The target is a four-helix bundle copper-binding protein from a Chitinophagaceae bacterium, possibly one domain of it: MNGYHQYRLAIDACLKCASLCNYCASSCTKEPDAARYADCVQHTMECAVICYATAELMSLRSKHIREVAKFCARICDMCAEHCSQFDAEHCQECAVACTKCAEACEVL

The starting binder is a nanobody, numbered sequentially along its chain: QVQLVESGGGLVQPGRSLRLSCAASGYGVHRLLMAWYRQAPGKQRELVASITASGITNYADSVKGRFTISRDNGKNTVYLQMNSLKPEDTAVYYCNVKPLNYWGQGTQVTVSS

Modelled complex:
Amino acid sequence: MNGYHQYRLAIDACLKCASLCNYCASSCTKEPDAARYADCVQHTMECAVICYATAELMSLRSKHIREVAKFCARICDMCAEHCSQFDAEHCQECAVACTKCAEACEVL
Amino acid sequence: QVQLVESGGGLVQPGRSLRLSCAASGYGVHRLLMAWYRQAPGKQRELVASITASGITNYADSVKGRFTISRDNGKNTVYLQMNSLKPEDTAVYYCNVKPLNYWGQGTQVTVSS
């Protein structure tokens, strides 16, 4: 019953999601109409923060994992919903990762 | 795996109405943005309407005020109510989900005298 091995799939989903969210945030600032993507930047940056924290707590076997994972799933759902509305490939990639992360966190 | 099955297409006269349905199945479909696209012969596929899981809608300018998208999350089904149909609305209509980007096989809508 090791934190990492017990939660490995969710940890991996969170780390991938956080990485793609930061990639998406950076990419949004390079769009020709960057102002259109301002809310996407905010959502993806917030999502990355919570996903990294969640993966760390899962690795530590924190007694708070269920509460943090529920919150992480909600944040990931909001991020995926917002990013799904944009055609840009970086938004769609981020939205996929957030959708999978929310699913992984929800089943804990 | 998400599967999408469209229905409700057909031949109608201008000014009449049709309602399209798209039944979605698969794990996690309640999280997905659902959309209708259309493709007329010789043209690129274009977004007609979309609805997020939380119910936020978006419409192409050419259909605003005439078409209404809605969803029933209990049935995992999205609808497109198409009123005041014009010959320009003739196309194959496709159901799509984001971000996983699955597509249905399409249903033909023909608006002709």

The site is a helical surface of the target. It offers acidic residues (D77, E81, E103, E106), polar ones (S84, Q85, Q92, T99), small hydrophobic ones (A95, V96, A102) and a lysine, K100. All structures and binding outcomes here are computed, and none is measured. Each mutant is compared with the baseline, the best design so far. At first that is the starting nanobody, which the model cannot place reliably on the target.

## Mutant 1

L33→I + K98→I swaps a leucine for its isomer in CDR1 and removes a positive charge from CDR3. Neither old residue has a known contact. My guess, from the prediction, is that the pair weakens binding. The binder's position stays uncertain, so contacts cannot explain the drop.

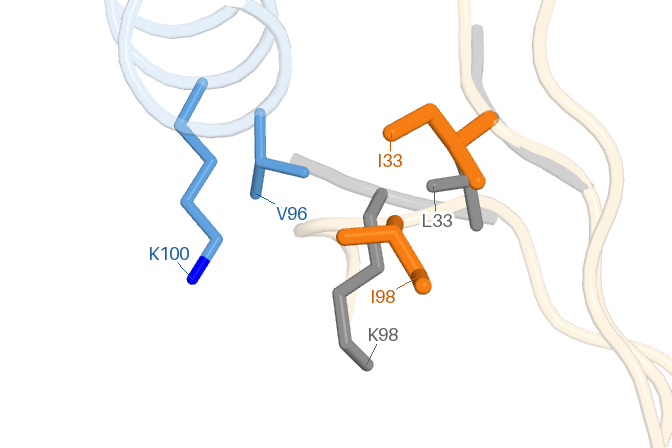
L33→I + K98→I near target V96 and K100, with the old binder overlaid on the new pose, old side chains gray, new ones orange and target residues blue. Here and below, any dashes link polar atoms that lie close in one sampled model; the description keeps to bonds found in a majority of the models.

## Mutant 2

S54→G + P99→A + N101→G trims a residue in CDR2 and two in CDR3, all without established partners. With these edits, the binder is expected to bind less tightly. It still has no dependable pose. Adding glycines and removing a proline may loosen the loops, making them costlier to order on binding.

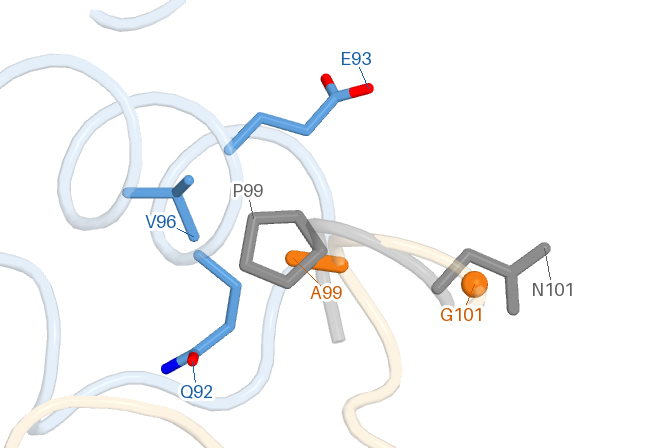
P99→A + N101→G near target Q92, E93 and V96, with the old binder overlaid.

## Mutant 3

P99→V + L100→Y changes neighboring CDR3 residues whose contacts are unknown. By the model's reckoning, this mutant is about as good a binder as the baseline, which stays. A pose does emerge: both new residues rest on target V96, and the tyrosine also meets target K100. That hints at a place for a ring, though it brings no overall gain here.

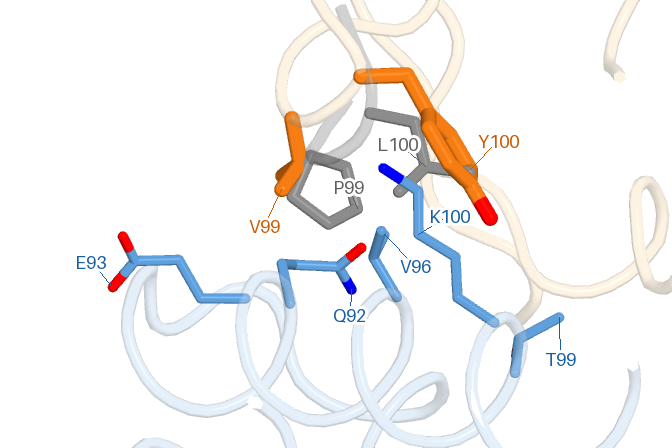
P99→V + L100→Y near target V96, T99 and K100, with the old binder overlaid.

## Mutant 4

L33→V + A53→L shrinks a hydrophobic side chain in CDR1 and enlarges one in CDR2, neither yet placed on the target. The prediction is that this weakens binding. No trustworthy pose appears, leaving the cause open.

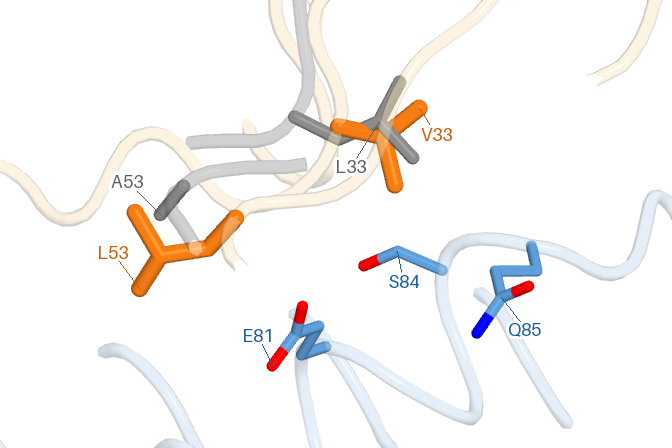
L33→V + A53→L near target E81, S84 and Q85.

## Mutant 5

R31→K + P99→K puts lysines in CDR1 and CDR3, at positions with no defined contacts. With both, the binder is expected to hold less tightly, and it remains unplaced. Extra positive charge alone seems insufficient, even for an acidic site.

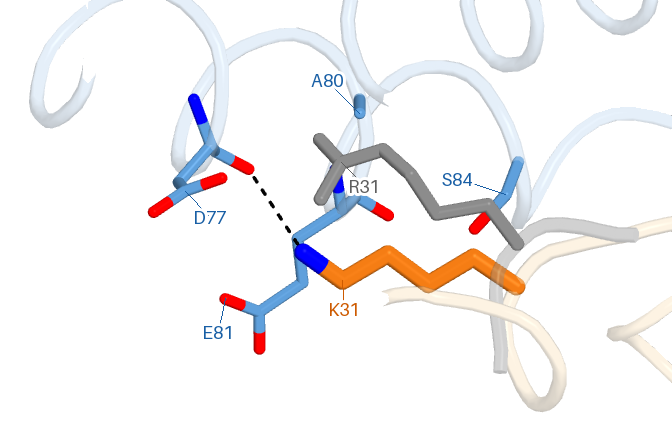
R31→K near target D77, E81 and S84, with the old binder overlaid.

## Mutant 6

Y27→R + A53→E + L100→F edits each CDR, again at residues without known partners. The model rates this mutant a weaker binder than the baseline, and finds no reliable pose. The new glutamate might be repelled by the target's acids, but the three edits cannot be separated.

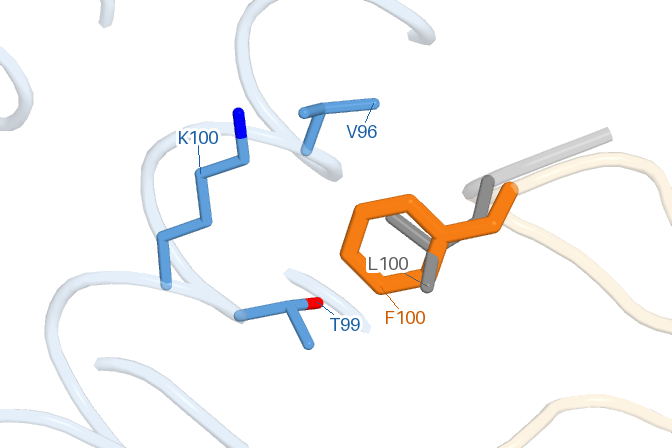
L100→F near target V96, T99 and K100.

## Mutant 7

R31→K + S54→A + I56→L keeps a CDR1 charge, removes a CDR2 hydroxyl and reshapes a nearby hydrophobic side chain. The old contacts are unknown. My reading of the prediction is that these edits weaken binding. They are chemically modest, and without a firm pose I cannot say which matters.

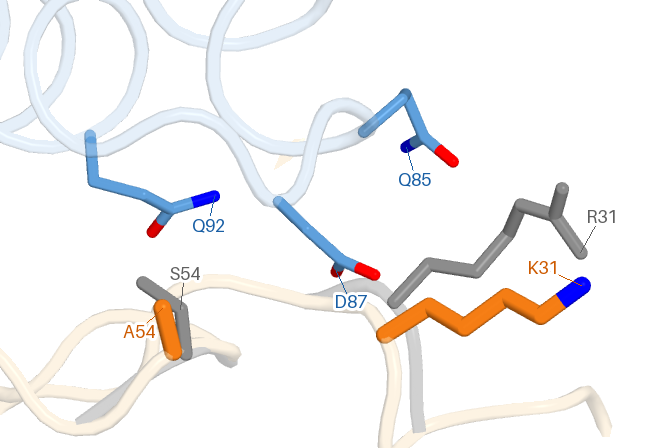
R31→K + S54→A near target Q85, D87 and Q92, with the old binder overlaid.

## Mutant 8

R31→Y + S54→T trades a CDR1 charge for a ring and adds a methyl group in CDR2, where contacts are still undefined. Binding is expected to be looser, and the pose stays unresolved. Losing a positive charge could plausibly hurt against so many acids.

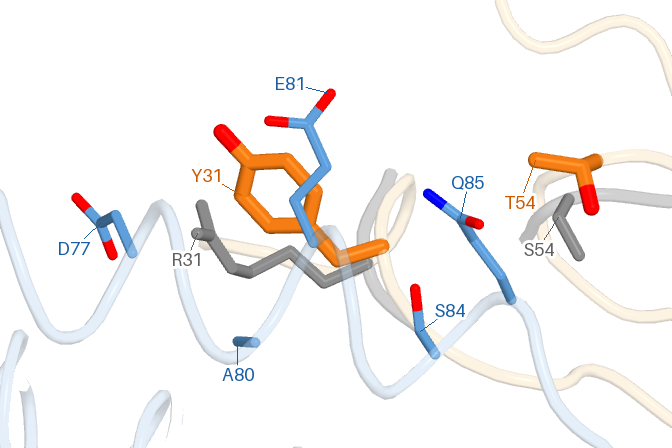
R31→Y + S54→T near target D77, E81 and Q85, with the old binder overlaid.

## Mutant 9

Y27→K + L100→F replaces a CDR1 tyrosine and a CDR3 leucine, neither with a known contact. By the model's reckoning, this is a stronger binder, and it becomes the baseline.

The nanobody now settles onto the site. Its F100 lies against target V96, T99 and K100, while its K27 only grazes target E103. A flat ring suits the methyl groups of valine and threonine and the hydrocarbon stem of lysine, so F100 is the likelier contributor. Yet mutant 6 carried it too and fared worse, so the accompanying edits matter.

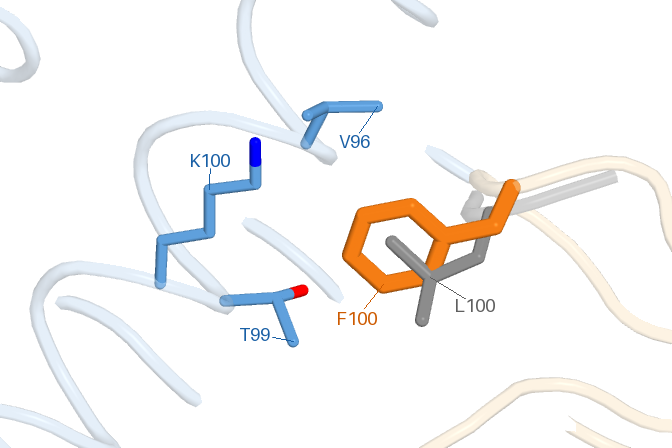
L100→F with target V96, T99 and K100.

## Mutant 10

K27→Y + G28→F + I56→N starts from light contacts: binder K27 and G28 skim target E103, and binder I56 skims target E81 and Q85. The prediction is that these edits strengthen binding, and all three carry forward.

The new F28 packs against target T99, K100 and E103. Binder Y27 has no stable contact, and N56 just brushes target E81. Elsewhere, binder R31 gains a salt bridge to target E103 and T52 a hydrogen bond to target E81, while L33 lets go of target Q85. The ring probably helps by covering surface that glycine left bare, though it is not tested alone.

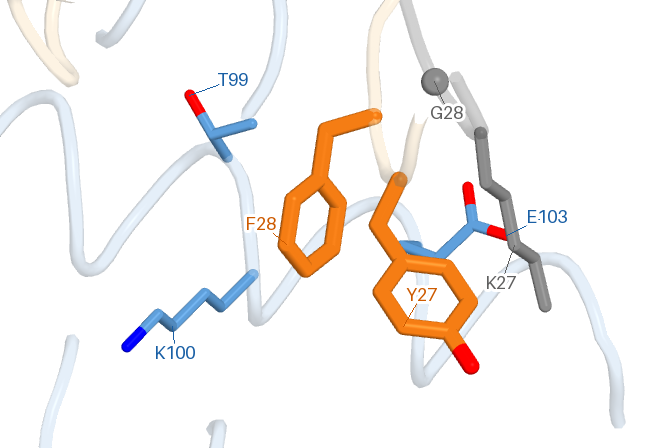
G28→F + K27→Y near target T99, K100 and E103.

## Mutant 11

R31→K + S54→Q alters two well-connected residues. Binder R31 forms salt bridges with target D77, E103 and E106, packs on T99, A102 and E103, and hydrogen-bonds to the A102 backbone. Binder S54 hydrogen-bonds to target E81 through both backbone and side chain.

With these edits, the binder is expected to bind far less tightly, and the pose dissolves. Lysine keeps the charge but lacks arginine's broad fan of hydrogen-bond donors, and glutamine may be too long to copy serine's close grip. Either could be responsible.

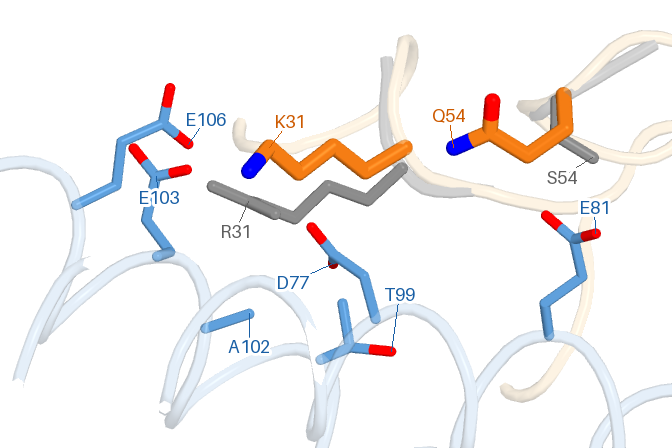
R31→K + S54→Q overlaid on the baseline pose, with target D77, E81, E103 and E106.

## Mutant 12

In Y27→K + A53→P, the binder's tyrosine has no lasting contact and its alanine only grazes target E81. The model makes this a stronger binder, so it becomes the baseline.

Binder P53 now packs on target E81, and L33 regains target Q85. Proline may stiffen CDR2 between T52 and S54, the residues that hydrogen-bond to that glutamate. Binder K27 makes no steady contact, but its charge could still help at a distance.

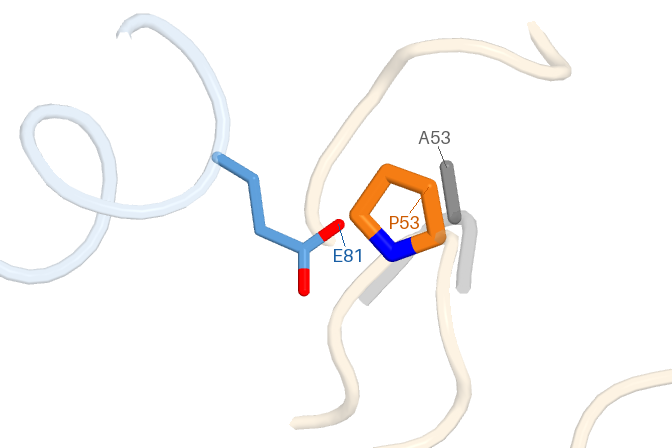
A53→P beside target E81.

## Mutant 13

F28→G + H30→R removes the CDR1 ring lying on target T99, K100 and E103, and replaces a histidine that brushes target E103 and E106. My guess, following the model, is that binding is about unchanged. The baseline stays.

Binder G28 hardly reaches target E103, but R30 forms a salt bridge with target E106. Binder R31 loses its bridge to target E103, packing against it and D77. The new charge pair may offset the lost ring.

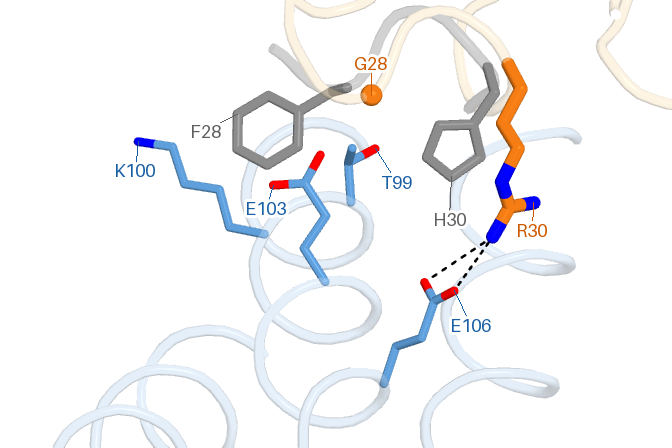
F28→G + H30→R with target T99, K100, E103 and E106.

## Mutant 14

R31→M + S54→N changes the arginine bridging target D77, E103 and E106 and the serine bonded to target E81. With this pair, binding is expected to be much weaker, and no reliable pose survives. Methionine is long but cannot form salt bridges, and asparagine lacks serine's compact hydroxyl. As in mutant 11, both positions change together, so their shares are unknown.

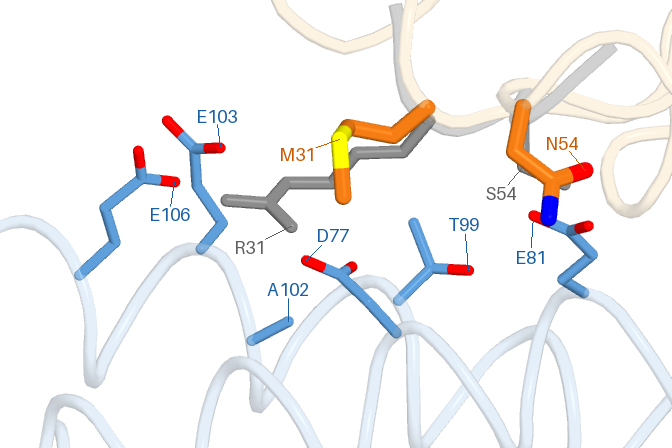
R31→M + S54→N overlaid on the baseline pose, with target D77, E81, E103 and E106.

## Mutant 15

F28→G + P99→A removes the ring on target T99, K100 and E103, along with the CDR3 proline resting on target A95 and V96. By the model's reckoning, this is a far weaker binder, with no settled pose. Mutant 13 tolerated the same glycine, but it had R30 and kept P99. Here, packing is probably lost from both loops with nothing to compensate.

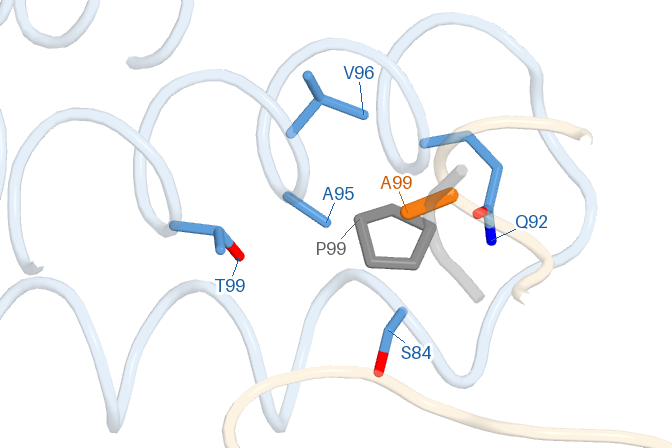
P99→A with target Q92, A95, V96 and T99.

## Mutant 16

T52→N + F100→Q replaces the CDR2 threonine that hydrogen-bonds to target E81 and packs on E81 and Q85, plus the CDR3 ring on target V96, T99 and K100. The prediction is that this greatly weakens binding, and the pose is lost. Glutamine is likely a poor cover for that greasy patch, and asparagine may miss threonine's geometry.

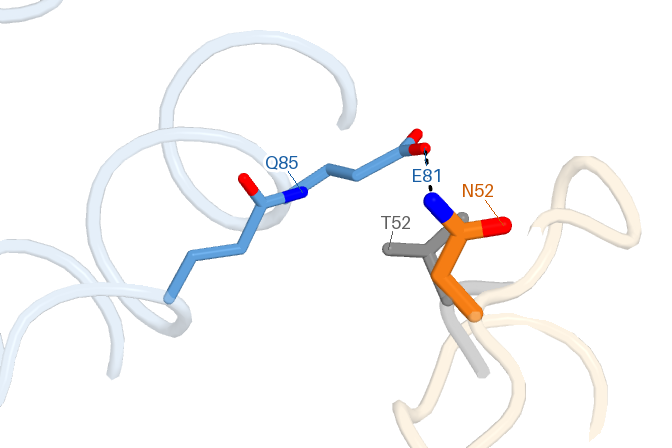
T52→N with target E81 and Q85.

## What this target wants

The best design overall is mutant 12, which differs from the start by Y27→K + G28→F + A53→P + I56→N + L100→F. It is predicted to bind far better than the start, with moderate confidence in its interface.

Its sequence is: QVQLVESGGGLVQPGRSLRLSCAASGKFVHRLLMAWYRQAPGKQRELVASITPSGNTNYADSVKGRFTISRDNGKNTVYLQMNSLKPEDTAVYYCNVKPFNYWGQGTQVTVSS

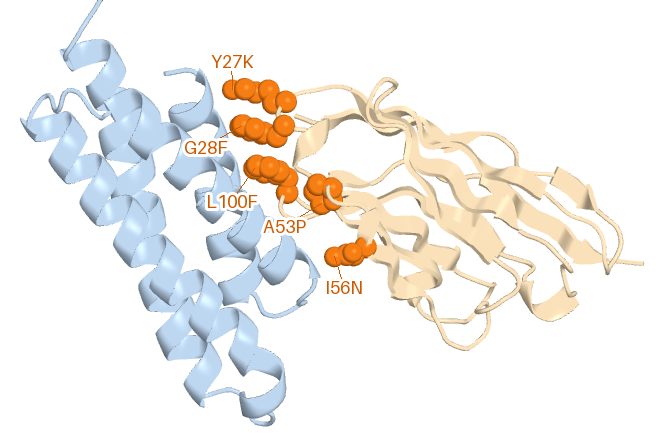
The final complex, with the target pale blue, the binder pale orange and side chains that differ from the start as orange spheres.

The predictions favor arginine at binder position 31, reaching into the target's acidic cluster of D77, E103 and E106. In CDR2, they favor small hydroxyl side chains, T52 and S54, hydrogen-bonding to target E81, with P53 between them. Binder L33 adds packing against target S84 and Q85.

They also favor hydrophobic cover beside these polar contacts: binder F100 over target V96, T99 and K100, binder P99 on target A95 and V96, and binder F28 over target T99, K100 and E103. Giving up F28 is tolerated when R30 arrives to pair with target E106. Binder positions 27 and 56 contribute little direct contact.

Since edits always come in groups, these preferences are inferences. The predictions argue against replacing the binder's R31 and S54, even with similar residues, against stripping packing from CDR1 and CDR3 together, and against trading T52 and F100 for amides.